# Side-chain replacements in a nanobody against orotidine 5'-phosphate decarboxylase

The target is orotidine 5'-phosphate decarboxylase from Gammaproteobacteria.

Target sequence: MKTKKVHSILHNVIDPSSCRLKIGKEMFTRFGPQFVTQLQQQGFDIFLDLKFHDIPNTVARAVAAAADLGVWMVNVHASGGSRMMRAAKESLSSFGKEAPLLTAVTVLTSMDQSDLH

Starting nanobody, numbered sequentially along the chain: QVQLVESGGGLVQAGGSLRLSCAVSGRTDSSSPMGWFRQAPGKEREFVAGIRGRVGITYVADSAKGRFTISRDNAKNSVYLQMDSLKPEDTALYYCAADLSRVPLALFGPSSADYWGQGTQVTVSS

This is the structural model for those sequences.
């Protein structure tokens, strides 16, 4: 299953079971969490690609907020360090089946998406 | 453990409405997926509608789109199915289900939920 940018979906009719949608900083800033929910109601799984990078408590709360939205995957910057990444992971411990995948992005790899097999 | 008790079924004329309720107890995560399935005599149990996540993401099967609405009230530990514009083919035993699997809607079936209620009968007369 491939991950596609939301803009490309708006120009094409595609089956929600055949791909997942990526929402980045621009689309999320423009359209907010309501848009994420609307797409999920159509059956799409969402990768919320916001690359959180802040002090540990702030990232933990942001990751928990993404989990509250029911997204399939959310990411953080690995350069935020182990304390931040641990806090992010721990914020998901109570979500069970609804917990998103949590990934980390490095400066040298924009290819974390290729590891989503 | 999780227990589900459905209510609100009954006999209704075609074109009418019913509201089903599912009282939920023993659930540890209020955002876990919940839904409604139905089974007509001699047929397989089929998905009708579901709700998941803390913000309340809803899904409705094609056969029910535009006619049925799922909702929940976490303060009352309840999930509801509002059924409007009822048709004779909606006649079935309706089940509340909890901890639905996260799979595409076309793959929902009896194995898609961990917990089930006993069902409430809906009969739509022509």

All structures and binding outcomes here are computed predictions, with no measurements behind them.

Variant 1. The binder's Arg52, in CDR2, is replaced by Gly. The arginine forms a salt bridge with target Glu98, lies against it, and hydrogen-bonds to the backbone of target Gly70. The binder with Arg52 to Gly is predicted to underperform the starting nanobody, which remains the working design. No reliable bound arrangement emerges, probably because glycine offers neither the charge nor the reach to engage these target loops.

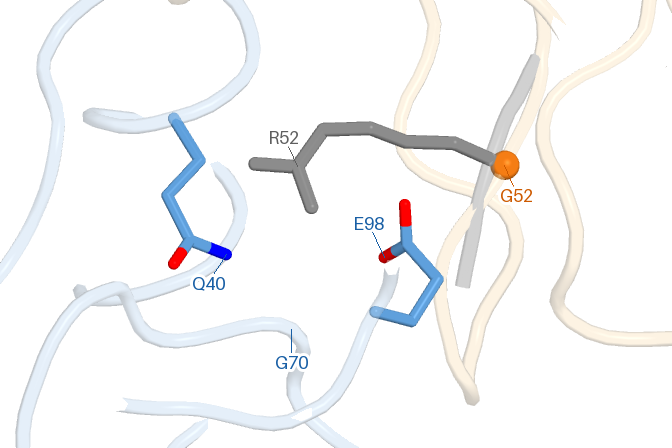
Arg52 to Gly, overlaid on the earlier pose, with the old side chain gray, the new residue orange, and target Gln40, Gly70 and Glu98 blue. These views use one predicted model apiece and draw its polar contacts as dashes; the discussion ignores those that don't recur across predictions.

Variant 2. Ser31 to Glu, Arg54 to Phe, Ile57 to Val and Asp114 to Gln are made together. In CDR1, Ser31 grazes target Glu98. In CDR2, Arg54 pairs with target Asp68 and rests on Phe95, while Ile57 meets target Gln40 and Gln41. In CDR3, Asp114 pairs with target Lys97. This variant is expected to bind less tightly than the working design. Its placement is uncertain. Lost salt bridges and a new acid near target Glu98 may contribute, but no single replacement can be blamed.

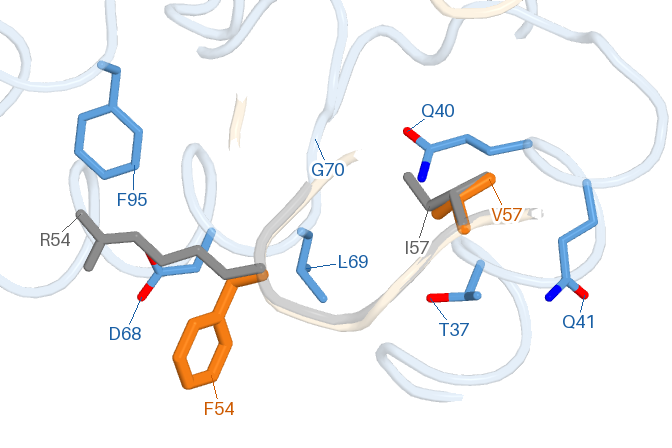
Ile57 to Val and Arg54 to Phe, overlaid on the earlier pose, with target residues including Gln40, Gln41, Asp68 and Phe95.

Variant 3. Leu105 to Thr alters a CDR3 residue that has no consistent contact with the target. The replacement raises predicted affinity and enters the working design. Thr105 lies against target Ser17, which binder Pro104 gives up, and binder Arg102 gains a hydrogen bond to the backbone of target Val71. A smaller, polar side chain may let the loop settle more comfortably beside the serine.

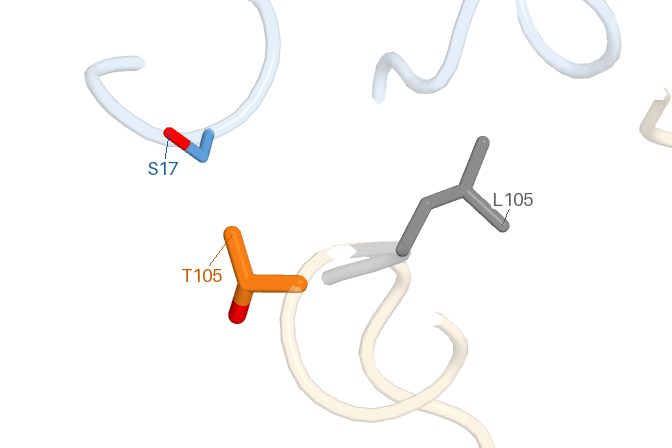
Leu105 to Thr, with target Ser17.

Variant 4. Leu100 to Asp puts a negative charge at a CDR3 position that only brushes target Lys97. Predicted affinity falls far below that of the working design. The variant has no dependable bound model, so contacts cannot explain the size of the loss. Perhaps the leucine supports the loop's shape, which a possible charge pairing with the lysine would not make up for.

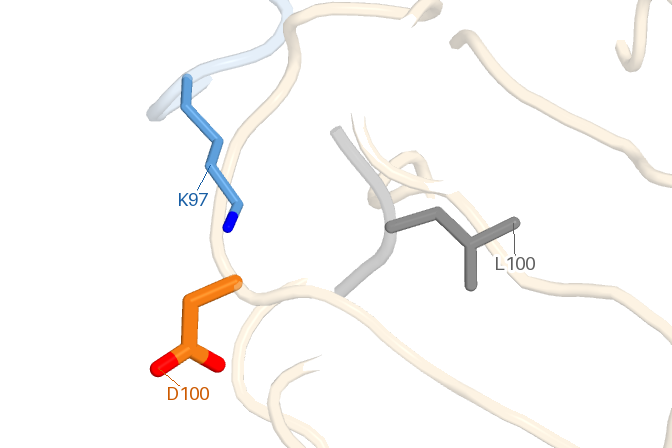
Leu100 to Asp, overlaid on the earlier pose, with target Lys97.

Variant 5. Asp99 to Asn removes the charge from the neighboring CDR3 residue, also in marginal contact with target Lys97. Introduced into the working design, it is a large setback for predicted binding. The complex cannot be modelled with confidence, and why so conservative a replacement costs so much is unclear.

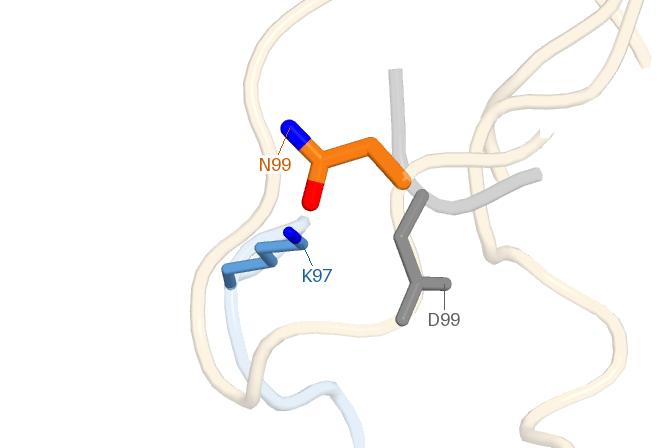
Asp99 to Asn, overlaid on the earlier pose, with target Lys97.

Variant 6. Asp29 to Ser shortens a CDR1 residue that skims target Ser94, Phe95 and Gly96. The resulting binder is predicted roughly to match the working design, which is retained. Ser29 skims only target Ser94, and binder Arg102 loses its hydrogen bond to the backbone of target Gly70. The aspartate apparently contributes little in this setting.

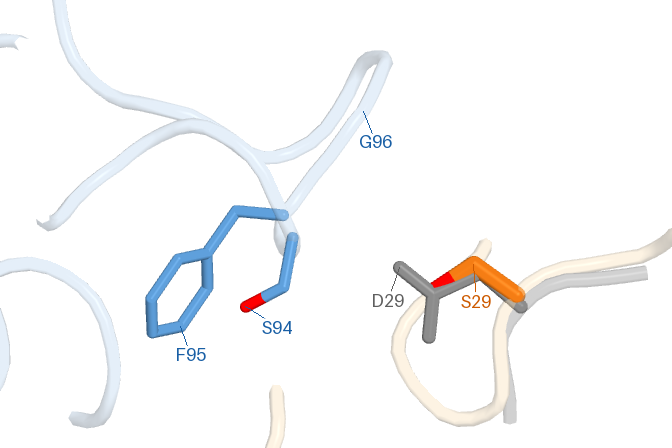
Asp29 to Ser, with target Ser94, Phe95 and Gly96.

Variant 7. Asp99 to Leu places a hydrophobic side chain at the CDR3 position where aspartate grazes target Lys97. This variant is expected to bind more tightly than the working design, and takes its place. Leu99 makes no lasting target contact, but binder Ser101 now rests on target Lys97 and hydrogen-bonds to Glu98, and binder Tyr59 meets target Gln42. In exchange, binder Arg52 and Gly53 lose hydrogen bonds to target Gly70 and Glu98, respectively, and binder Arg54 loses its packing against target Asp68. Since Asn also removes the charge, the gain more likely comes from leucine's hydrophobic bulk reshaping CDR3.

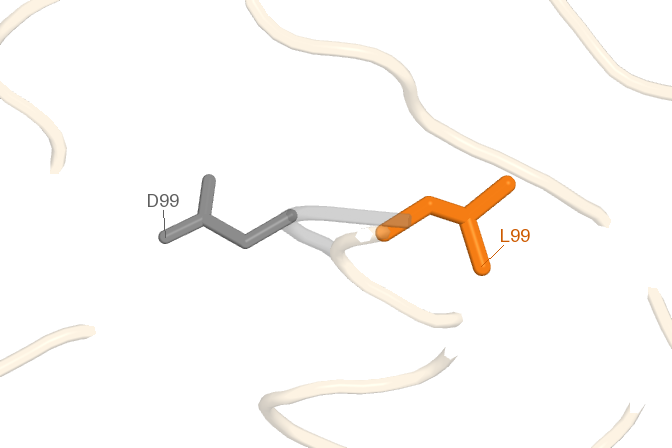
Asp99 to Leu, with the old binder overlaid on the new pose and no target residue near enough to draw.

Variant 8. Asp114 to Ala trims a CDR3 residue that no longer holds target Lys97 in the working design. The replacement leaves predicted affinity about unchanged and is not adopted. Ala114 also stays clear of the target, and binder Ser101 loses its hydrogen bond to target Glu98. Neither the acid nor that bond seems essential here.

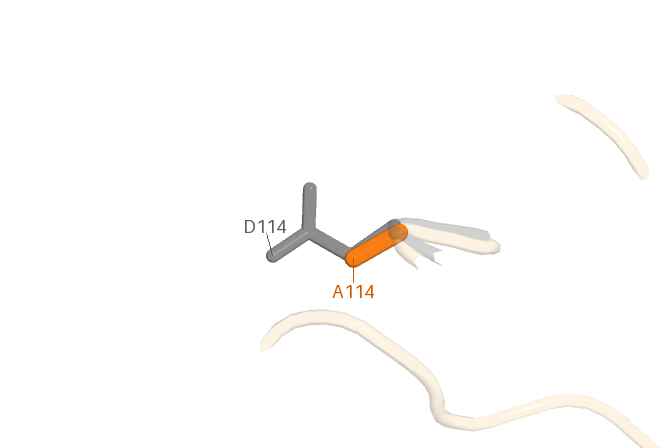
Asp114 to Ala, with no target residue near enough to draw.

Variant 9. Ser111 to Glu adds a charge at a CDR3 position without persistent target contact. Predicted affinity stays about the same, and the working design stands. Glu111 finds no partner on the target either, which probably explains the tolerance.

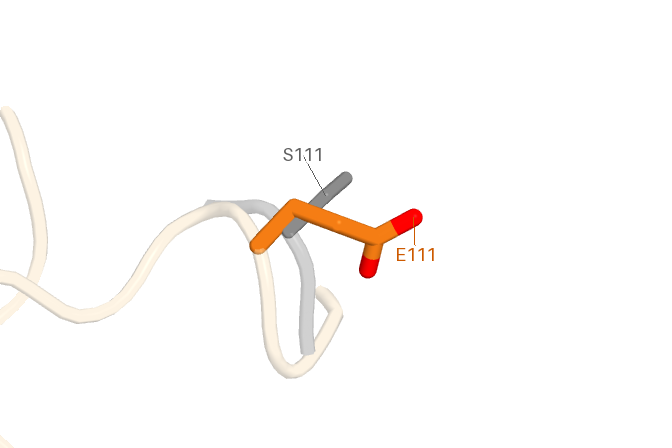
Ser111 to Glu, with no target residue close enough to show.

Variant 10. Arg52 to Val puts a short, branched side chain in place of the CDR2 arginine paired with target Glu98. In the working design, this is a severe setback for predicted binding. No convincing complex is obtained. Together with the glycine result, this suggests that the position needs a long, positively charged side chain.

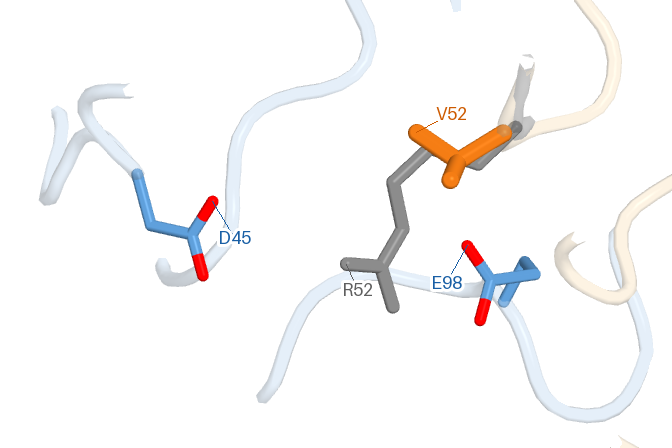
Arg52 to Val, overlaid on the earlier pose, with target Asp45 and Glu98.

Variant 11. Arg102 to Gln changes a CDR3 residue that hydrogen-bonds to the backbone of target Lys97 and Ala99. This binder is predicted to underperform the working design by a wide margin. Gln102 only brushes target Arg20, Trp72, Lys97 and Leu101. Binder Arg52 leaves target Glu98 for Asp45 and the Gly70 backbone, while binder Thr105 gains contact with target Gly43. Arginine's guanidinium group is well suited to backbone carbonyls, and the shorter, neutral glutamine probably cannot anchor this target loop.

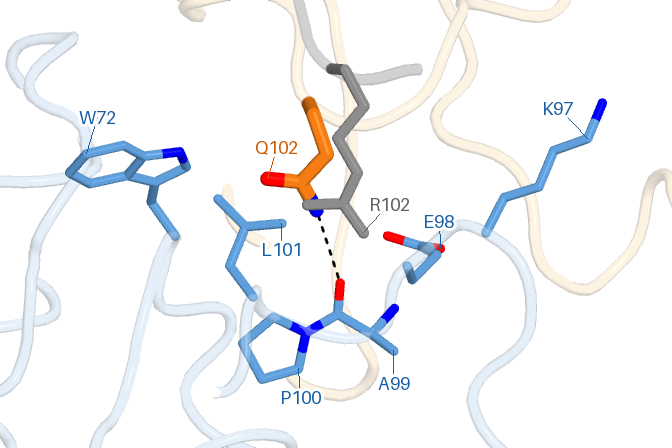
Arg102 to Gln, with target Trp72 and Lys97 through Leu101.

Variant 12. Asp29 to Tyr, Pro33 to Leu, Arg52 to Ser and Ser101 to Pro span all three CDRs. Asp29 skims target Phe95, Gly96 and Lys97. Pro33 rests against target Glu98, with which binder Arg52 forms a salt bridge and binder Ser101 a hydrogen bond; Ser101 also touches target Lys97. The variant is expected to bind far less tightly than the working design. It has no well-defined position on the target. Disruption around target Glu98 is a plausible cause, although the individual effects cannot be separated.

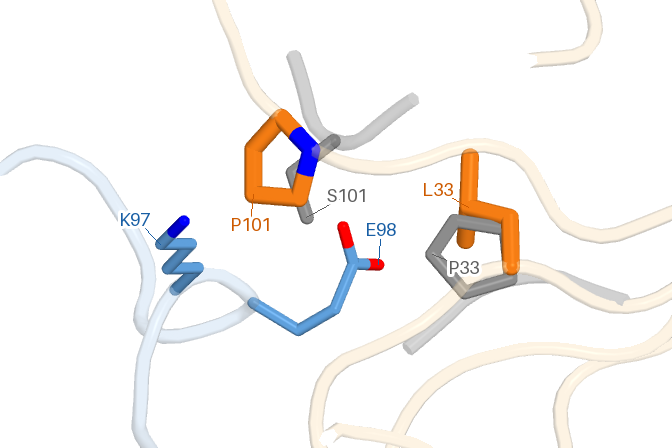
Ser101 to Pro and Pro33 to Leu, overlaid on the earlier pose, with target Lys97 and Glu98.

Variant 13. Arg54 to Lys keeps the charge of a CDR2 residue that pairs with target Asp68, hydrogen-bonds to Ser94 and lies on Phe95. The replacement has little effect on predicted affinity, and the working design keeps Arg. Lys54 retains only the contact with target Phe95, suggesting that packing by a long side chain matters more here than the polar bonds.

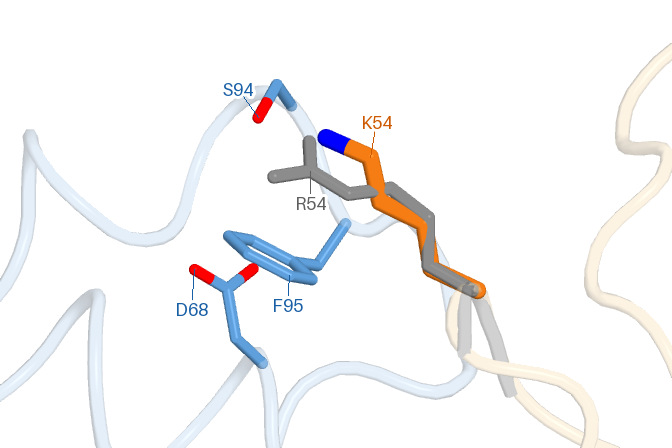
Arg54 to Lys, with target Asp68, Ser94 and Phe95.

Variant 14. Tyr59 to Arg replaces a CDR2 aromatic residue that lies against target Gln42 and Gly43. Predicted affinity drops sharply from that of the working design. Arg59 merely grazes target Gln41 and Gly43. Binder Arg52 trades its salt bridge with target Glu98 for a hydrogen bond to the Gly70 backbone, and binder Arg102 releases the backbone of target Lys97. The flat ring probably suits the surface at the glycine and helps keep the other contacts aligned.

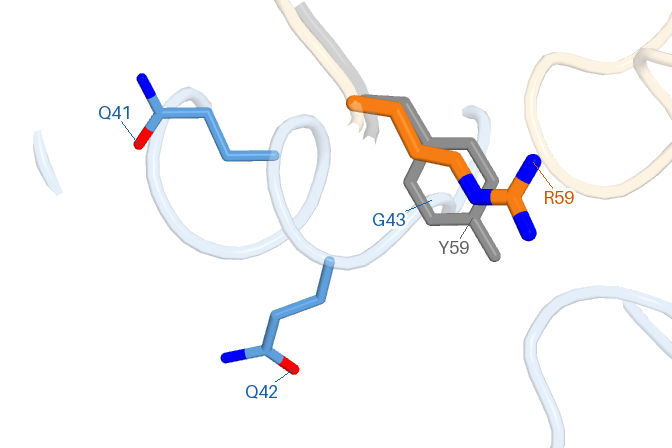
Tyr59 to Arg, with target Gln41, Gln42 and Gly43.

Variant 15. Ser32 to Thr and Met34 to Val in CDR1 accompany Leu107 to Lys and Asp114 to Ala in CDR3. Ser32 brushes target Glu98, and Leu107 sits against target Met1 and Ser17; the other two have no regular target partner. Together, the replacements improve predicted binding, and all enter the working design. Thr32 meets target Lys97, binder Ser31 settles against target Glu98, and Lys107 keeps the contact with target Ser17. Val34 and Ala114 remain off the interface. A closer CDR1 fit may be responsible, but only Asp114 to Ala has been examined alone, and it is about neutral.

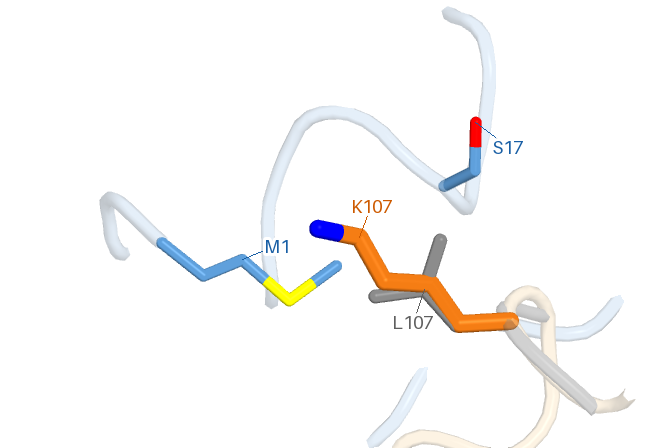
Leu107 to Lys, with target Met1 and Ser17.

Variant 16. Asp29 to Trp enlarges a CDR1 residue that now hydrogen-bonds to the backbone of target Lys97. This binder is predicted to underperform the working design. Trp29 makes no stable target contact, and binder Ser31 loses its packing against target Glu98. Because Ser is tolerated here in an earlier design, the cost may reflect tryptophan's bulk, or the loss of a bond that the earlier design lacks.

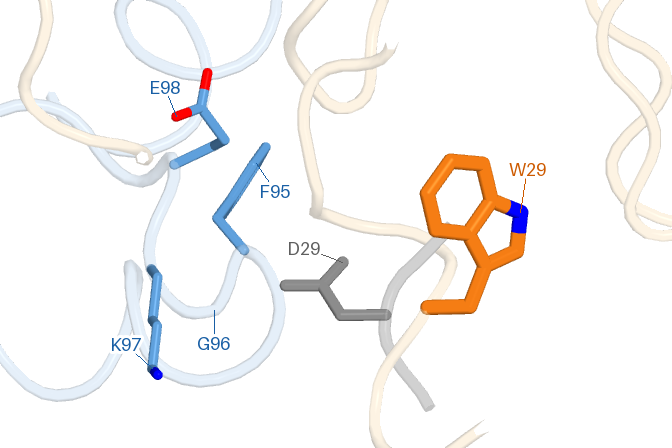
Asp29 to Trp, with target Phe95, Gly96, Lys97 and Glu98.

The best design overall is variant 15, which is predicted to bind far better than the starting nanobody and has a confidently modelled interface. It carries Ser32 to Thr, Met34 to Val, Asp99 to Leu, Leu105 to Thr, Leu107 to Lys and Asp114 to Ala.

Final sequence: QVQLVESGGGLVQAGGSLRLSCAVSGRTDSSTPVGWFRQAPGKEREFVAGIRGRVGITYVADSAKGRFTISRDNAKNSVYLQMDSLKPEDTALYYCAALLSRVPTAKFGPSSAAYWGQGTQVTVSS

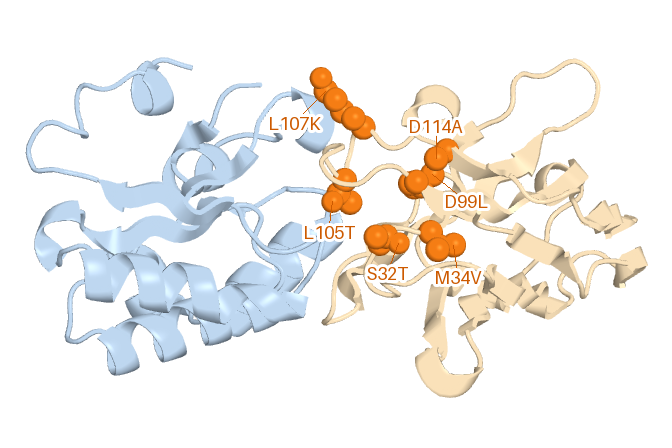
The whole final complex, with the target pale blue, the binder pale orange, and side chains that differ from the start as orange spheres.

The predictions favor a binder that grips the target loop from Lys97 to Ala99. Binder Arg52 supplies a long, positive partner for target Glu98, and binder Arg102 bonds to the loop's backbone. Small binder residues at 31, 32, 33 and 101 fit around the same loop. On nearby surfaces, the models favor tyrosine at binder position 59, against target Gln42 and Gly43, and accept Arg or Lys at binder position 54, against target Phe95.

Within CDR3, they prefer a small polar residue at 105, where threonine ends up hydrogen-bonded to target Asp45, and leucines at 99 and 100, probably for loop shape. Binder positions 111 and 114 tolerate the replacements tried. The changes to avoid, by these predictions, are shorter, neutral residues at binder positions 52 and 102, Arg at 59, Trp at 29, Asn at 99 and Asp at 100. The last two show that a residue with little target contact is not necessarily free to vary.